The starting design is an 88-residue helical minibinder with no clearly defined resting place on its target, human Trefoil factor 2. Every structure and binding change described here is computed rather than measured.

Target: EKPSPCQCSRLSPHNRTNCGFPGITSDQCFDNGCCFDSSVTGVPWCFHPLPKQESDQCVMEVSDRRNCGYPGISPEECASRKCCFSNFIFEVPWCFFPKSVEDCHY

Starting binder: GLYELLKRSAFLMEIAHMIYTYVKQEGINDKEIKSLIKEARKLIEEGNPKSFEIAKNKILKLYKMVMKYEPEEPFRKKLDKAIKELRQ

Folding the sequences together gives this model.
């Protein structure tokens, strides 16, 4: 299964963990569930993606958060709405919309 | 033990936040409600059983005060359930 752009593009090329071998095709790499990017030399072109839960879609300035929930919304219900949940800062909504997928380009 | 106190404190803080966001959403400008929320947060953060019991009593008072505003669903049901669980 092919990883999403955010799982691949937010990972620094320096931090790539090799998931392939010399000559691996993009199709073979995607079959391994890994990212493929041949645009950066000197680093693995087939590499392990960031976990979905650690993607950058939920990383933003607190002031940019757009409320996705209501008072008392659970993390589970927030997730079912495909929204981010964070209870680290008391004074803000804990369930908020993720960044657009378009922000995660190679 | 300590683990159980941490779990109960996290739950009490969740109730405080539920009330805070409701009050802010509804534009309720009640100084006593705001003060009780602030006091409860401070006591929960102290992380000891004595402060927890004082904070719990403040949260129970906040519950009564908020219910006077006749909150609508789903908030009312969620708050009622949370308070019931807190009293266990």
């Amino acid at each position: 299964e092919k990883p999403s752009p955010c799982q691949c593009s937010r990972l620094s090329p320096h931090n790539r963990t090799n998931c392939g071998f010399p000559g691996i095709t993009s199709d073979q790499c995607f079959d391994n569930g890994c990212c493929f990017d041949s645009s950066v030399t000197g680093v693995p072109w087939c590499f392990h993606p960031l976990p979905k839960q650690e993607s950058d879609q939920c990383v933003m300035e607190v002031s940019d958060r757009r409320n996705c929930g209501y008072p008392g919304i659970s993390p589970e219900e927030c997730a079912s709405r495909k929204c981010c949940f964070s209870n680290f800062i008391f004074e803000v909504p804990w369930c908020f919309f993720p960044k657009s997928v378009e922000d995660c380009h190679y | 033990g300590l683990y159980e106190l941490l779990k109960r404190s996290a739950f009490l803080m969740e109730i405080a936040h539920m009330i805070y966001t409701y009050v802010k959403q509804e534009g309720i400008n009640d100084k006593e409600i705001k003060s009780l929320i602030k006091e409860a947060r401070k006591l929960i953060e102290e992380g000891n059983p004595k402060s927890f019991e004082i904070a719990k009593n403040k949260i129970l008072k906040l519950y009564k005060m908020v219910m006077k505003y006749e909150p609508e669903e789903p908030f009312r049901k969620k708050l009622d359930k949370a308070i019931k669980e807190l009293r266990q």

Each design makes replacements in the current lead, the best binder so far.

So if I introduce L6→M, R41→H and K77→S, does binding go down?

Prediction: No, modelled binding goes up slightly, and this becomes the current lead. The binder now has a defined position, with H41 in helix 2 resting against target F90. Its M6 and S77 make no lasting target contact, though the three replacements' effects can't be separated.

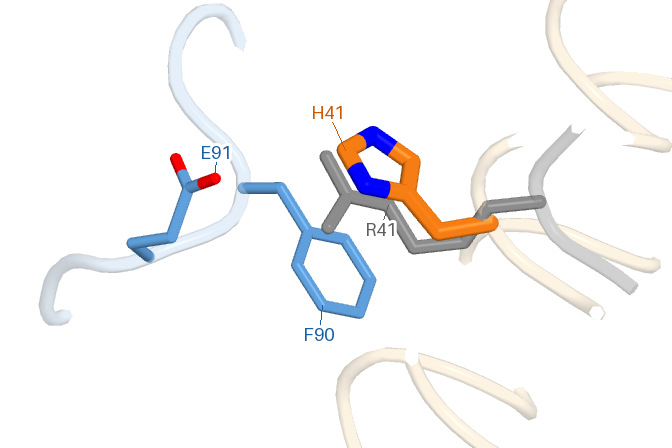
R41→H near target F90 and E91, with the old side chain gray, the new one orange and target residues blue. In every panel, a dashed line is a polar contact in that particular model; the description keeps to bonds found in a majority of the models.

A16→L, T21→S and N29→D: good idea or bad idea for binding?

Prediction: Neither, really. Computed binding holds about steady, so the lead stays. In helix 1, position 16 still touches target F90 and position 21 still touches target P71. Binder loop position 29 has no consistent contact either way.

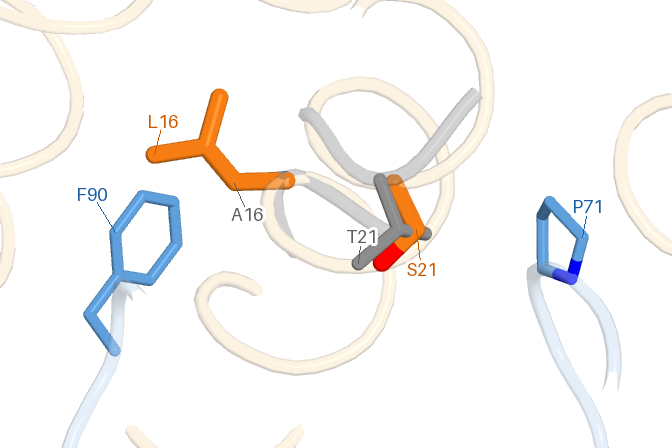
A16→L and T21→S beside target P71 and F90.

Would H17→Y, M18→H and Q25→I compromise the binder's hold?

Prediction: Yes, the hold is expected to weaken. In the lead's helix 1, H17 hydrogen-bonds to target W94 and the backbone of F90 and V92, while nestling against F90 and W94. Binder M18 lies against target P71 and G72, and Q25 against P71. With all three replaced, the binder's placement becomes uncertain.

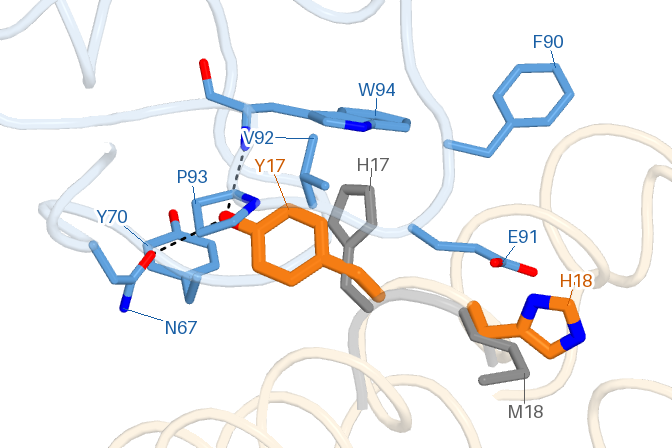
H17→Y and M18→H, old binder overlaid on the new pose, with target Y70, F90, V92 and W94.

If I introduce just T21→M, does binding drop?

Prediction: No, predicted binding rises, making this the current lead. Threonine touches only target P71, whereas methionine also reaches P93. Its longer, flexible, nonpolar side chain probably suits the space between the two proline rings.

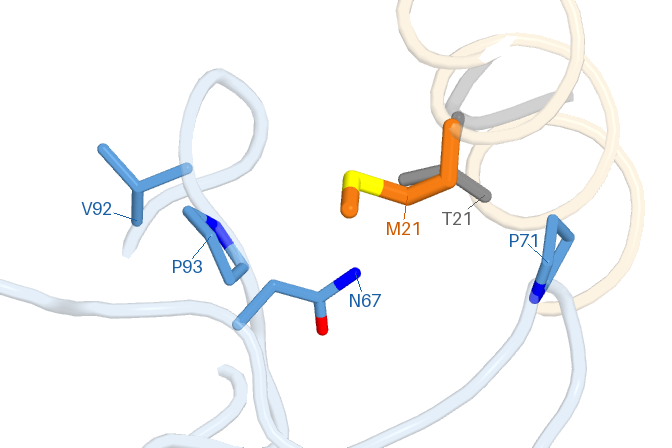
T21→M among target N67, P71, V92 and P93.

How about A16→L alone: good idea or bad?

Prediction: Neither. Modelled affinity is about the same, and the lead keeps alanine. Both side chains meet target F90, and leucine's extra bulk finds no new partner.

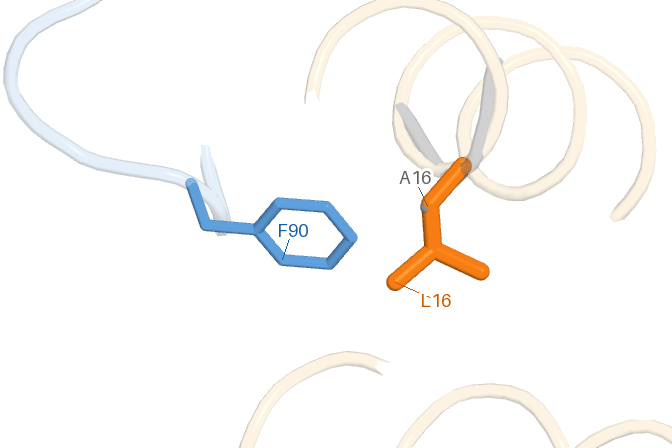
A16→L next to target F90.

Are H17→W, Y22→M and K78→L likely to loosen the grip?

Prediction: Yes, the computed grip is far weaker, with no dependable binding position. Besides altering H17, this design removes binder Y22, which leans on target P71, and helix 4's K78, which touches target Y70 and G72 and hydrogen-bonds to the G72 backbone. Leucine's side chain cannot supply that bond, though any of the three replacements could be responsible.

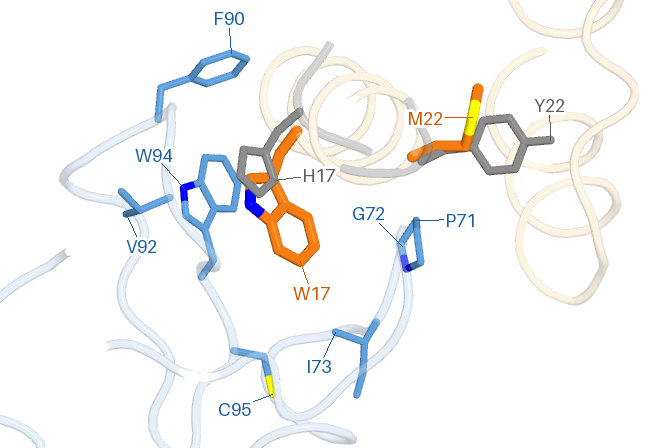
H17→W and Y22→M with target P71, G72, F90 and W94.

Suppose I make A16→S, H17→D and F75→L: does binding fall?

Prediction: Yes, predicted binding falls sharply, and the binder no longer settles convincingly. In the lead, A16 meets target F90, and helix 4's F75 meets target P71. Aspartate at 17 is a plausible culprit, lacking histidine's ring and its ability to donate hydrogen bonds, but it isn't tested alone.

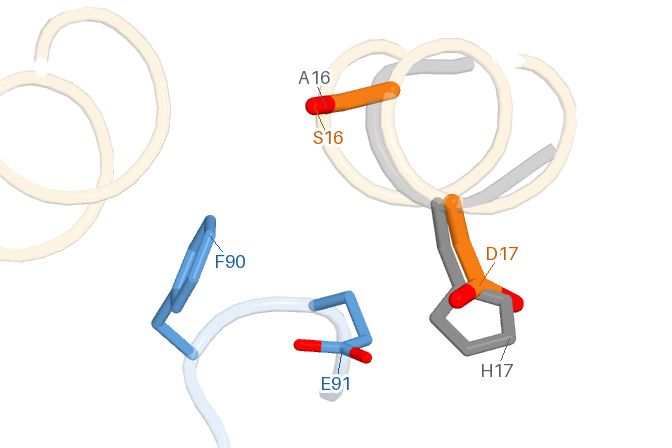
H17→D and A16→S, old binder overlaid on the new pose, near target F90 and E91.

A16→Y with Y20→I: good or bad for binding?

Prediction: Bad; modelled affinity plunges, and the docking becomes unreliable. The lead's Y20, in helix 1, lies against target F90 and E91 and hydrogen-bonds to the E91 backbone. Isoleucine has neither its ring nor its hydroxyl, and tyrosine at 16 may crowd the same patch.

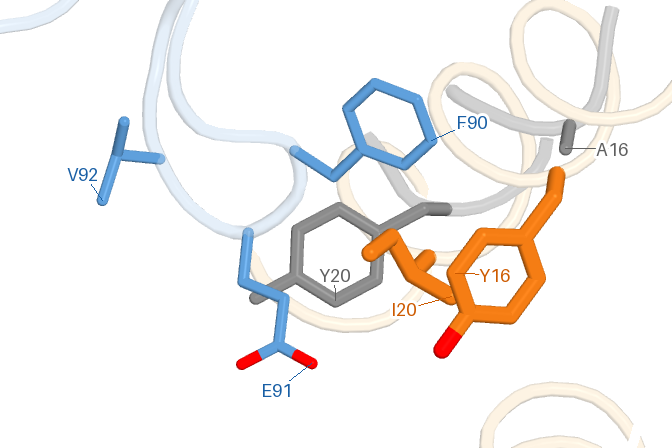
Y20→I and A16→Y beside target F90, E91 and V92.

Would H17→K, M21→Q and H41→R weaken the hold?

Prediction: Yes, a large loss is expected, with no clear placement left. The lead's two histidines both touch target F90, while M21 spans target P71 and P93. Two positively charged side chains and a polar amide may be poor partners for those nonpolar rings.

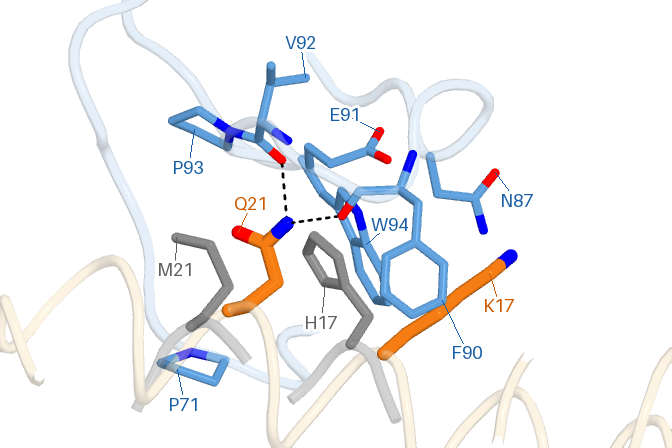
M21→Q and H17→K with target P71, F90, P93 and W94.

So if I try M18→F and Y22→F, does binding go down?

Prediction: Yes, computed binding drops steeply, and the binder's position is in doubt. Both original residues touch target P71, with M18 also against G72. A rigid ring may not fit where methionine bends, or tyrosine's hydroxyl may matter; the contacts don't settle which.

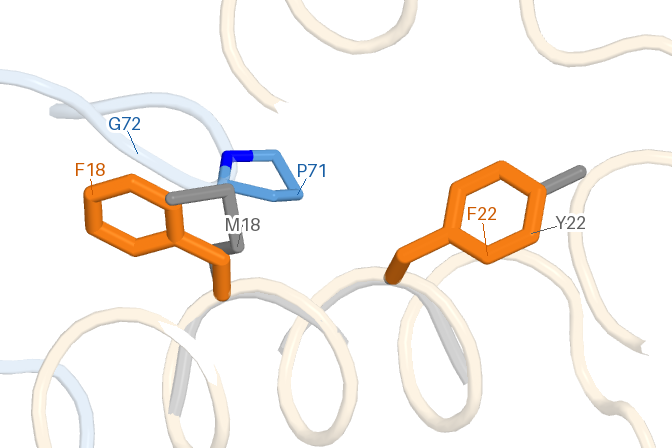
M18→F and Y22→F near target P71 and G72.

H17→M by itself: good idea or bad idea?

Prediction: Bad idea; predicted affinity is far lower, and no convincing arrangement remains. Here the loss traces to a single residue. Methionine offers nonpolar bulk, but probably cannot stand in for a ring that fits against target F90 and W94 while hydrogen-bonding to that loop.

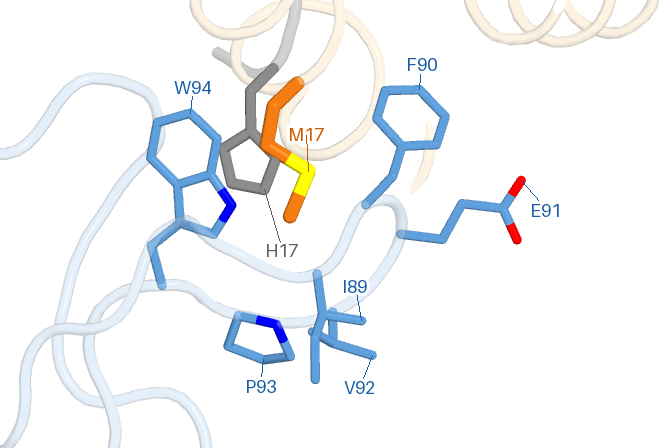
H17→M with target F90, E91, V92 and W94.

Would A16→F and Y20→N compromise the grip?

Prediction: Yes, the modelled grip weakens greatly, and the binder lacks a settled position. Again a large ring replaces alanine beside target F90, while the tyrosine touching target F90 and E91 disappears. Asparagine can hydrogen-bond but may be too short to reach the E91 backbone. Neither replacement can be blamed alone.

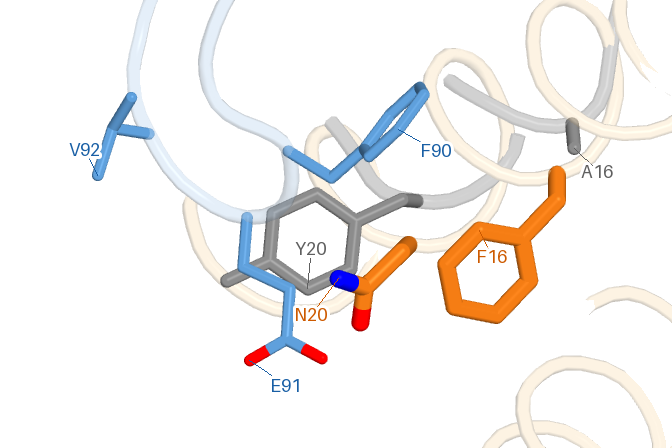
Y20→N and A16→F beside target F90, E91 and V92.

If I introduce G1→S and Q25→L, does binding suffer?

Prediction: No, computed binding improves, and both replacements enter the current lead. Position 25 touches target P71 before and after, and leucine plausibly suits that nonpolar ring better than glutamine. Binder position 1 makes no sustained contact in either form, although a contribution can't be excluded.

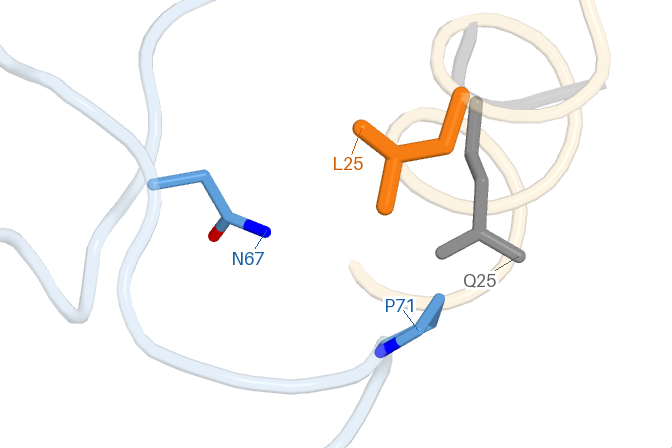
Q25→L near target N67 and P71.

M13→T, H17→V and M21→Y: a good move or a bad one?

Prediction: A bad one; expected affinity falls a long way, and the docking is unclear. The lead's M13, in helix 1, rests on target F90 and W94, which shorter threonine may struggle to reach. Valine gives up H17's side-chain hydrogen bonding, and tyrosine may be too bulky between target P71 and P93.

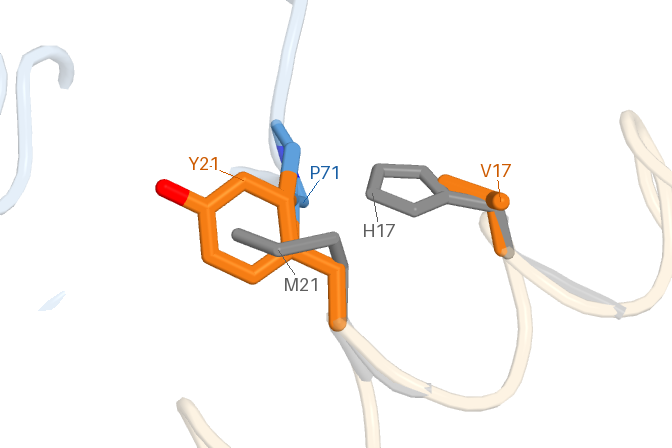
M21→Y and H17→V, old binder overlaid on the new pose, with target P71.

Is K78→E likely to loosen the hold?

Prediction: Yes, the predicted hold weakens. In the current lead, lysine lies along target Y70 and hydrogen-bonds to the G72 backbone; glutamate only grazes both. It is shorter and, when charged, cannot donate a hydrogen bond to a backbone carbonyl, which probably explains the loss.

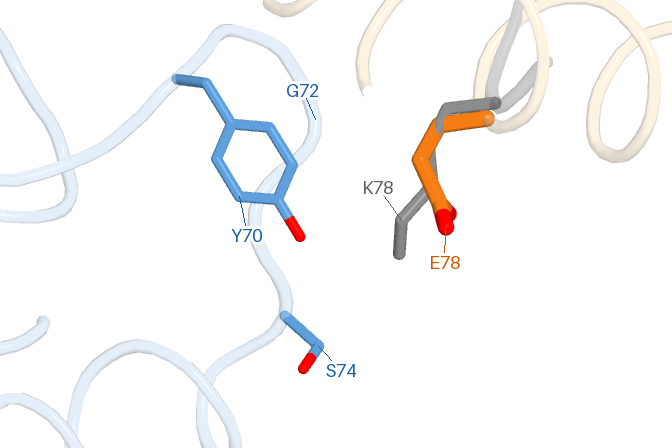
K78→E beside target Y70, G72 and S74.

So if I make M21→S, H41→R and D80→N, does binding go down?

Prediction: Yes, modelled binding drops heavily, leaving no reliable placement. Serine is probably too short to span target P71 and P93, and arginine may suit target F90 less well than histidine. Binder D80, in helix 4, has no regular target contact to lose, but the individual effects remain unresolved.

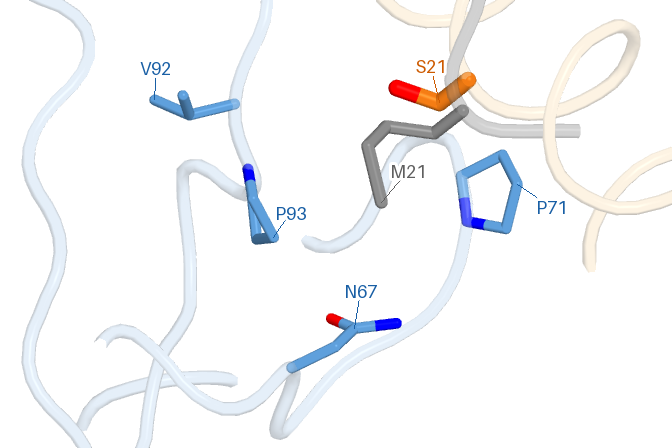
M21→S among target N67, P71, V92 and P93.

The best design overall carries G1→S, L6→M, T21→M, Q25→L, R41→H and K77→S. It is predicted to bind far better than the start, with moderate confidence in its interface.

Final binder: SLYELMKRSAFLMEIAHMIYMYVKLEGINDKEIKSLIKEAHKLIEEGNPKSFEIAKNKILKLYKMVMKYEPEEPFRSKLDKAIKELRQ

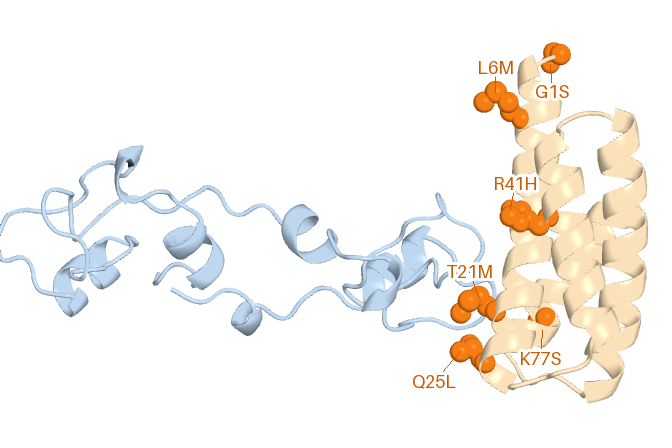
The final complex, target pale blue and binder pale orange, with side chains that differ from the start as orange spheres.

The predictions favor a binder that covers two ring-rich patches on the target's loops. At target F90 and W94, the clearest preference is for binder H17, which combines ring packing with hydrogen bonds; every design replacing it fares worse. Around it, binder M13 and I37 supply nonpolar contact, H41 adds a ring against target F90, and Y20 both packs and bonds to the target's E91 backbone. Binder position 16 accepts alanine or leucine.

Around target P71, the predictions favor flexible nonpolar side chains, as in binder M18, M21 and L25, alongside aromatic Y22 and F75. The evidence is cleanest for M21, which also reaches target P93. Binder P74 and K78 cover target Y70, with lysine supplying a long hydrogen-bond donor for the G72 backbone.

They argue against replacing H17 or putting glutamate at 78. Aromatic rings at 16 or 18, losing tyrosine at 20 or 22, and restoring arginine at 41 also look risky, though that evidence comes only from combined replacements.